# Mutating a minibinder against an archaeal cysteine methyltransferase

The target was a cysteine methyltransferase from Archaea.

Target sequence: MSANKKQKVKEKVYFFLKKIPKGKVTTYKAIANACNISPRQVGKILSENPYYNVPCHRVVRSDGNVGGFTWEEKQNQKKKITLLKKEGVNIKGKKILNFKQVFLYP

Starting minibinder: QVNLEDYKARLARTGAQIVRDPDIKTEAQFRRRMARLKRRKVRRLIRELRAEGSSEEEIRRDVRELRRFHRRLLRVRVRQYREAQ

Computed backbone of the complex, before any changes:
């Protein structure tokens, strides 16, 4: 994939994420399908997010697990859970309790 | 090799996260977090440039550019922080 195509895919991922409101989530799989890339590629793109208005903490695993999160250049799942809880997402341990009610397709 | 553009990119990414950090309650706290970020990155940049044998003039030039970038970035991030309140 060329550098120009790679950047266009990144911006598409960020574009979809900007639409996920506070209190809602989407999944790596859903974004991956929408952007025709792998869920692993979505994770890498999210870790490189330079935009303050792109809510990458709202991307979770399709089984309802919160998943990983890069915060201040370190893995920090606890920070992701804190951000989601403050937005009204019900989480027990690492799992979203009302996943079907809060999940949005991009 | 030391990559100044990577330092700028890391400042920008971490700065964006600091804008959205719910633990920051005041603009003064926000400015302190941004200043700490700059100091850590400048200190690391100097350390890495010395480790690869850069001259004192080259180090001063790169540090000056990173500080200039941070000043411009800070103006933008303060505006974004205020808007997010």
């Amino acid at each position: 994939m060329s550098a120009n195509k790679k950047q266009k895919v990144k911006e598409k991922v960020y574009f979809f994420l900007k639409k996920i409101p506070k209190g809602k989530v989407t999944t790596y799989k859903a974004i991956a399908n929408a952007c025709n890339i792998s869920p692993r590629q979505v994770g890498k793109i999210l870790s490189e997010n330079p935009y303050y208005n792109v809510p990458c903490h709202r991307v979770v695993r399709s089984d309802g697990n919160v998943g990983g999160f890069t915060w201040e250049e370190k893995q920090n799942q606890k920070k992701k859970i804190t951000l989601l809880k403050k937005e009204g997402v019900n989480i027990k341990g690492k799992k979203i309790l009302n996943f079907k009610q809060v999940f949005l397709y991009p | 090799q030391v990559n100044l553009e990577d330092y700028k990119a890391r400042l920008a990414r971490t700065g964006a996260q600091i804008v959205r950090d719910p633990d920051i309650k005041t603009e003064a706290q926000f400015r302190r977090r941004m200043a700490r970020l700059k100091r850590r990155k400048v200190r690391r940049l100097i350390r890495e440039l010395r480790a690869e044998g850069s001259s004192e003039e080259e180090i001063r030039r790169d540090v000056r550019e990173l500080r200039r970038f941070h000043r411009r970035l800070l103006r933008v991030r303060v505006r974004q922080y205020r808007e997010a309140q």

Every structure and binding outcome here came from a computed prediction, not from a measurement.

## Helix 1 and the target's Glu48 to Tyr52 stretch

The first mutant combined R13E and R20L in the binder's first helix. Arg13 lay against the target's Glu48, Asn49 and Pro50, and Arg20 against its Tyr52. The mutant scored far below the starting design, which remained the reference. It had no reliable bound model, so its contacts were unknown. A carboxylate near Glu48 might have been repelled, though the leucine could also have been responsible.

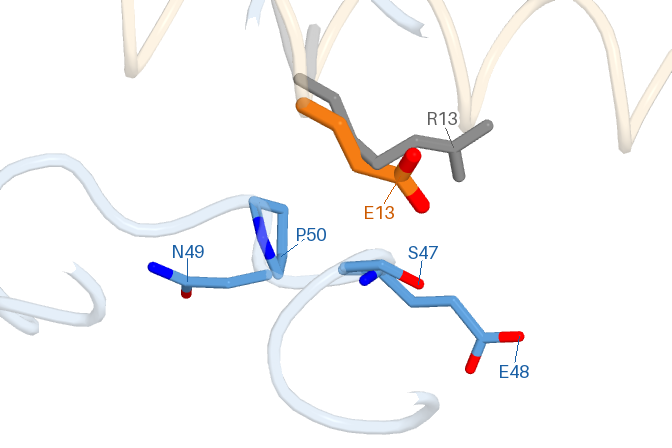
R13E beside the target's Ser47 to Pro50, with the old side chain in gray, the new one in orange and target residues in blue. Only one of the repeated predictions is pictured each time, with dashes for its possible hydrogen bonds; the text follows the consensus of the predictions, so the two can differ.

R13P changed the same arginine and came with A16Q, at an alanine touching the target's Tyr51 and Tyr52. Predicted affinity was far lower, and again the binder could not be placed with confidence. Proline lacks the backbone NH that a helix needs, and glutamine takes more room than alanine, so either could have disrupted the fit.

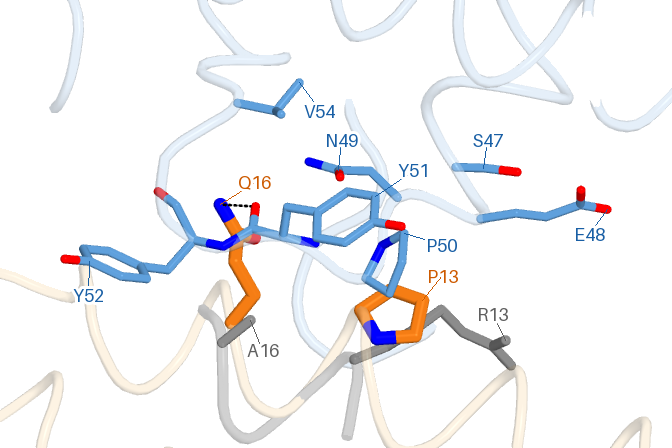
A16Q and R13P with the target's Ser47 to Tyr52 and Val54.

R13H and R20Q replaced the arginines resting on the target's Glu48 to Pro50 and on Tyr52, respectively. This mutant was a better predicted binder and became the reference. His13 lay along the target's Ser47, Glu48 and Asn49 and hydrogen-bonded to the Ser47 backbone. Gln20 kept the Tyr52 contact and added hydrogen bonds to the backbone of Tyr52 and Val54. These shorter polar side chains apparently suited the exposed main chain, although their contributions could not be separated.

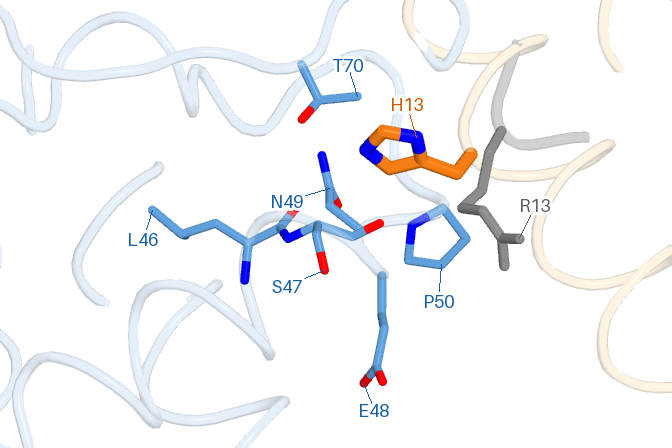
R13H with the target's Leu46 to Pro50 and Thr70.

## Charged contacts and their surroundings

D21F altered a binder loop aspartate that touched the target's Trp71 and formed a salt bridge with Lys79, while sitting near the like-charged Glu72. The mutant ranked lower than the reference. Phe21 reached the target's His57, Trp71 and Leu83, and binder His13 picked up Thr70, but the salt bridge was gone. Nearby, binder Gln20 lost its hydrogen bond to Tyr52, Pro22 its contact with Leu83, and Asp23 its salt bridge with Lys86. The ring probably unsettled the loop more than its new packing could repay.

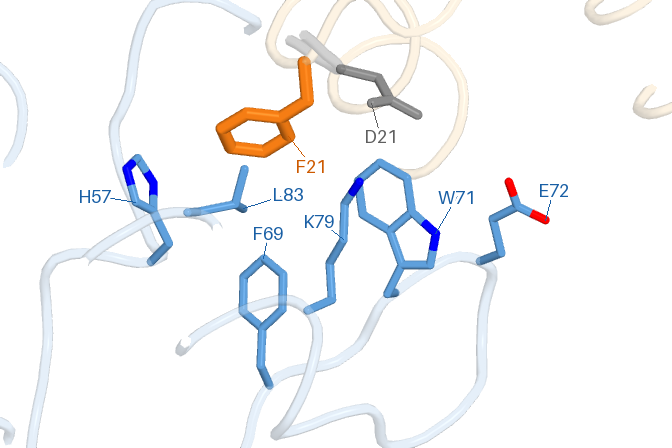
D21F among the target's His57, Phe69, Trp71, Glu72, Lys79 and Leu83.

R10W and L37Y came next. Binder Arg10 leaned on the target's Glu73, whereas Leu37 in helix 2 had no consistent partner on the target. The result was a predicted loss. Both aromatic rings met Glu73, Tyr37 with a hydrogen bond, and binder Arg40 gained a salt bridge to Glu72. Losing a positive charge beside these glutamates may have outweighed the additions, but the contacts alone did not explain the decline.

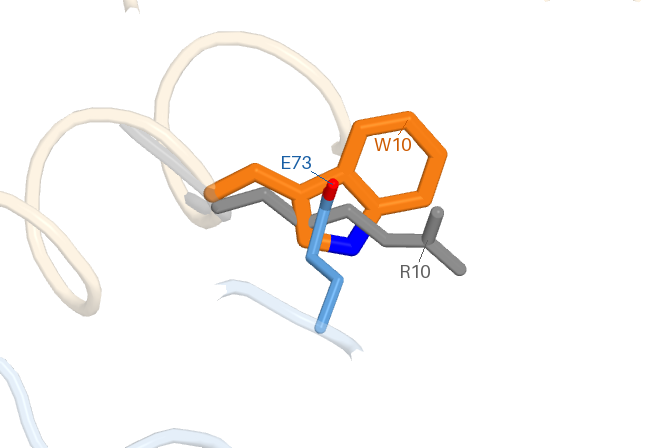
R10W next to the target's Glu73.

R75E reversed a charge in the binder's helix 3, at a residue with no lasting target contact. Predicted affinity was essentially unchanged, and the reference was kept. Glu75 also stayed clear of the target, which probably explained the tolerance. A new hydrogen bond from binder Gln20 to the target's Tyr51 backbone brought no evident benefit.

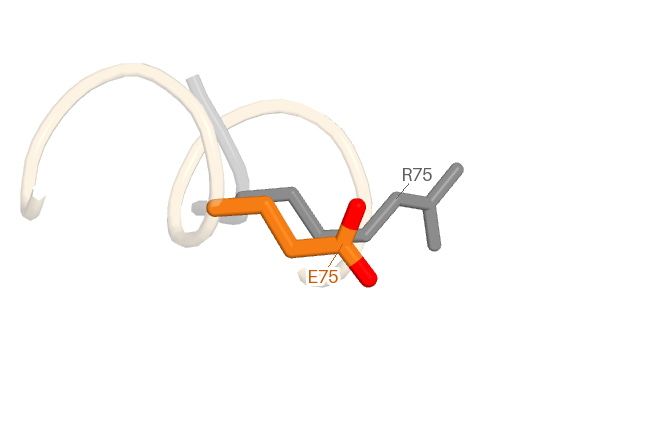
R75E, with no target residue near enough to draw.

R10I and R33Q removed two binder arginines, the first touching the target's Glu73 and the second salt-bridged to Glu72. This mutant was a poorer predicted binder. Ile10 still met Glu73, but Gln33 no longer engaged the target. Binder His13 traded its Glu48 contact for a hydrogen bond to the Asn49 backbone, and Arg40 paired with Glu73. As with R10W, reduced positive charge facing an acidic loop was a plausible cause, though neither mutation was tested alone.

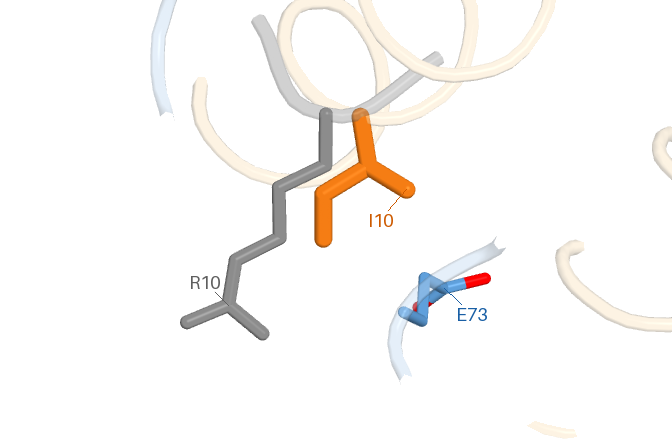
R10I next to the target's Glu73.

## Position 16 and the target's tyrosine pair

A16F was paired with L37H, changing the binder alanine against the target's Tyr51 and Tyr52 and a leucine outside the interface. The mutant ranked far lower and gave no trustworthy complex. Crowding by the phenylalanine seemed likely, but this pair could not exclude an effect of the histidine.

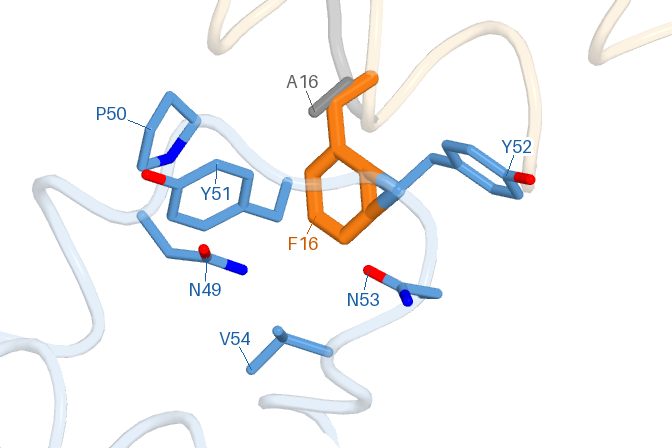
A16F, from the double mutant, against the target's Asn49 to Val54.

A16F was then made alone, at the same contact with Tyr51 and Tyr52. It too scored far below the reference, with no dependable binding mode. The phenylalanine was therefore sufficient for the predicted loss, presumably because the helix sat too close to the target to admit a ring.

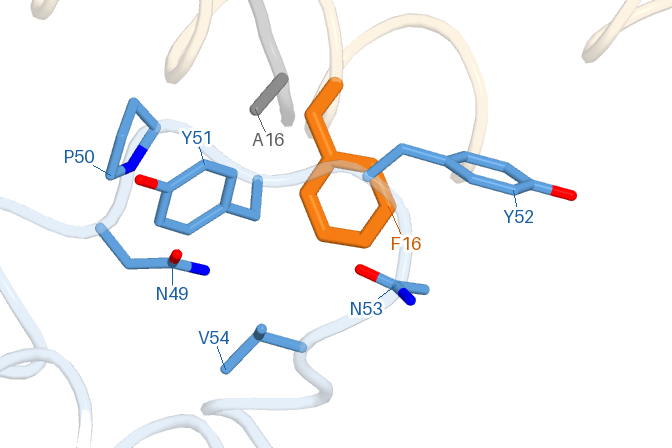
A16F alone against the target's Asn49 to Val54.

R10H and A16Y revisited the binder's contacts with the target's Glu73 and its tyrosine pair, respectively. A large predicted loss followed, and the bound arrangement was again uncertain. His10 may have contributed, but glutamine, phenylalanine and tyrosine at position 16 had all appeared in mutants that fell this far, consistent with a site that had little room beyond a methyl group.

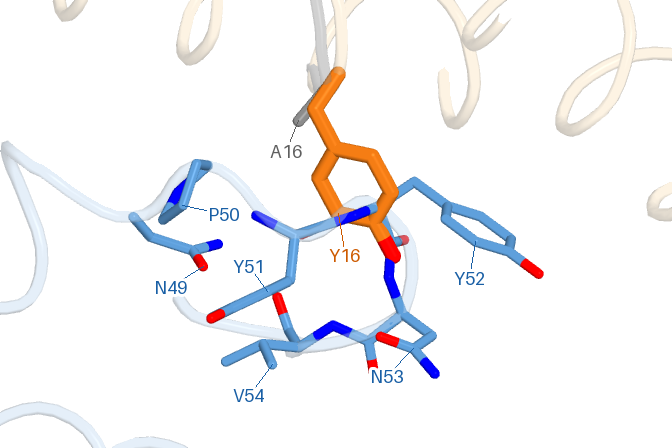
A16Y laid onto the reference's pose, with the target's Asn49 to Val54.

## Helices 1 and 3 around Tyr52 and Glu72

T14S trimmed a binder threonine touching the target's Glu72, and A84V enlarged a helix 3 alanine that had no regular target contact. The mutant scored above the reference and replaced it. Ser14 retained the Glu72 contact, while Val84 settled against Tyr52. Binder Glu83 gained a hydrogen bond to Tyr52, Gln20 one to the Tyr51 backbone, and Arg40 a salt bridge to Glu72, while Asp21 was no longer close to that glutamate. Fuller enclosure of Tyr52 may have helped, but the credit belonged to the pair.

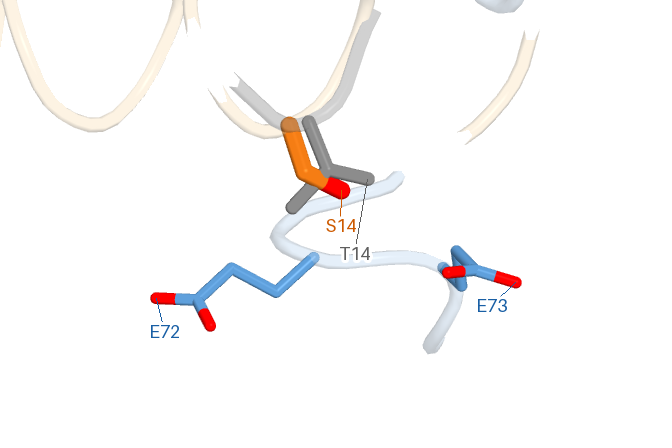
T14S beside the target's Glu72 and Glu73.

E57G removed a helix 3 side chain of the binder that lay away from the interface. The mutant ranked about level with the reference and was not carried forward. Gly57 did not engage the target either. Glycine tends to weaken helices, but any such cost was not apparent in predicted binding.

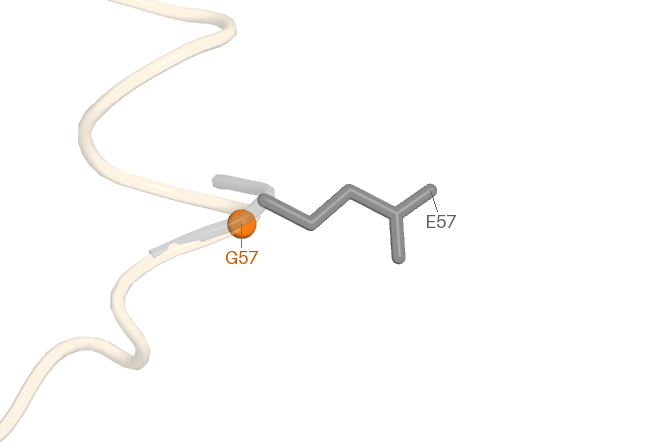
E57G, with no target residue within drawing range.

V19D and Q20V changed neighboring binder residues that both touched the target's Tyr52, with Gln20 also hydrogen-bonded to the backbone of Tyr51, Tyr52 and Val54. Predicted affinity was far lower, and no credible pose emerged. Valine at position 20, like the earlier leucine, could not make side-chain hydrogen bonds, while Asp19 put a charge in place of a nonpolar contact. Either could have accounted for the result.

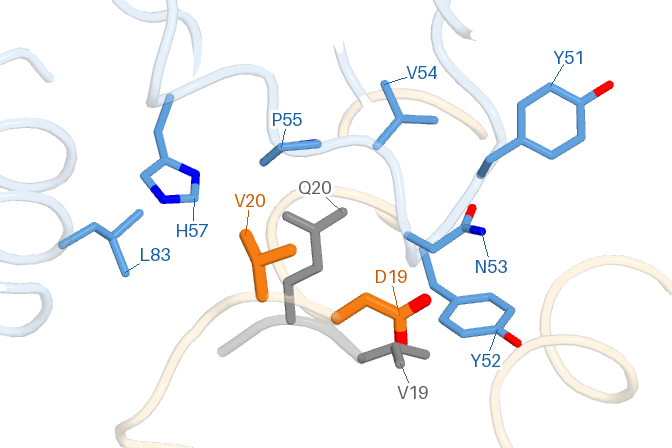
Q20V and V19D with the target's Tyr51 to Pro55, His57 and Leu83.

R77A and E83D shortened two side chains in the binder's helix 3. Arg77 had hydrogen-bonded to the target's Pro50 backbone, and Glu83 to Tyr52. This was a much poorer predicted binder. Neither replacement maintained contact with the target. Aspartate kept the charge of glutamate but apparently lacked its reach, and alanine had no polar group to offer, though which loss mattered more was unresolved.

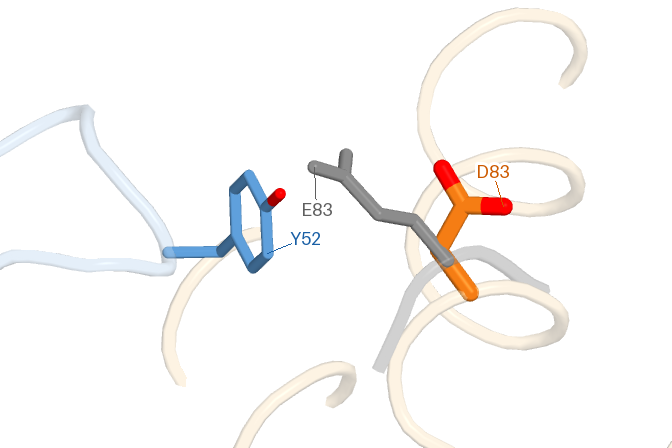
E83D near the target's Tyr52.

## The flanks of the interface

D23N and R40Y neutralized two binder charges. Asp23 had formed salt bridges with the target's Lys79 and Lys86, and Arg40 with Glu72. The mutant scored below the reference. Asn23 only grazed the lysines, and Tyr40 made no persistent contact. Because asparagine is nearly the same shape as aspartate, charge seemed to be what held that position to the lysines, although the loss of Arg40 could equally have driven the outcome.

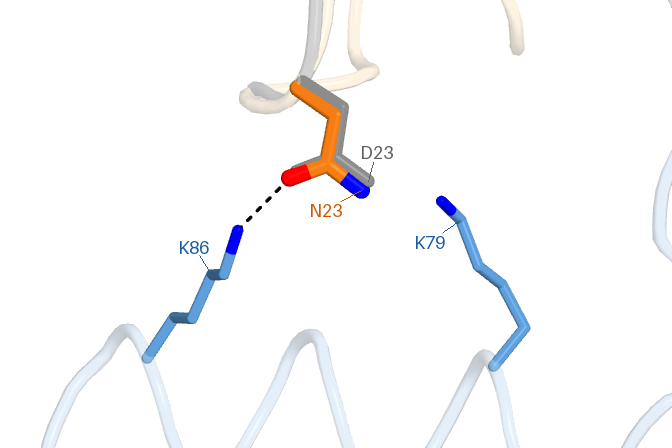
D23N facing the target's Lys79 and Lys86.

A12L enlarged a helix 1 alanine of the binder that just brushed the target's Pro50. It brought a predicted gain and became the reference. Leu12 made only glancing contact with the target's Asn49 and Pro50. It might have covered the edge of the interface or steadied the helix, but such light contacts did not clearly explain the improvement.

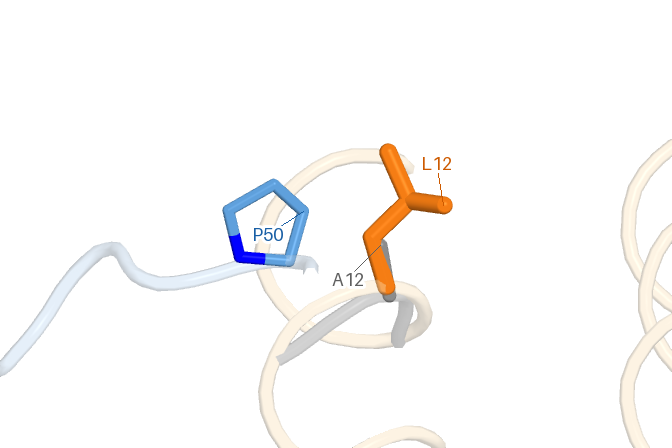
A12L beside the target's Pro50.

## What this target wants from a binder

The best design carried A12L, R13H, T14S, R20Q and A84V. It ranked far higher than the starting design, and its interface was predicted with confidence.

Final minibinder: QVNLEDYKARLLHSGAQIVQDPDIKTEAQFRRRMARLKRRKVRRLIRELRAEGSSEEEIRRDVRELRRFHRRLLRVRVRQYREVQ

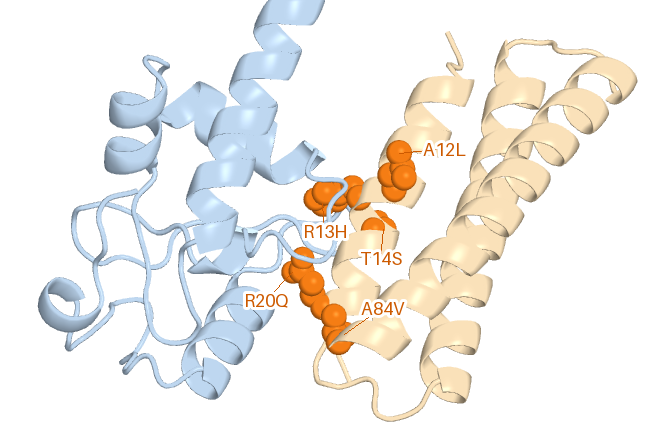
The final complex, with the target in pale blue, the binder in pale orange and the side chains that differ from the start as orange spheres.

The predictions favored a first helix lying close to the target's Ser47 to Val54 stretch, with small Ala16 at the tightest point and Leu12 at the edge. Polar side chains that could bond to the target's backbone suited this helix: His13 and Gln20 along that stretch, and Gln17, never mutated, at Thr70 and Glu72. The target's Tyr52 was best surrounded by binder Val19, Gln20, Gln80, Glu83 and Val84, with the long Arg77 reaching the Pro50 backbone.

On the flanks, the predictions favored complementary charge. Binder Asp21 paired with the target's Lys79, and Asp23 with Lys79 and Lys86, while Arg10, Arg33, Arg40 and Lys41 faced Glu72 and Glu73. They disfavored bulk at position 16 and a ring in place of Asp21. On the less certain evidence of paired mutations, they also argued against glutamate or proline at 13, aspartate at 19, nonpolar residues at 20, shorter side chains at 77 and 83, and neutralizing the flanking charges.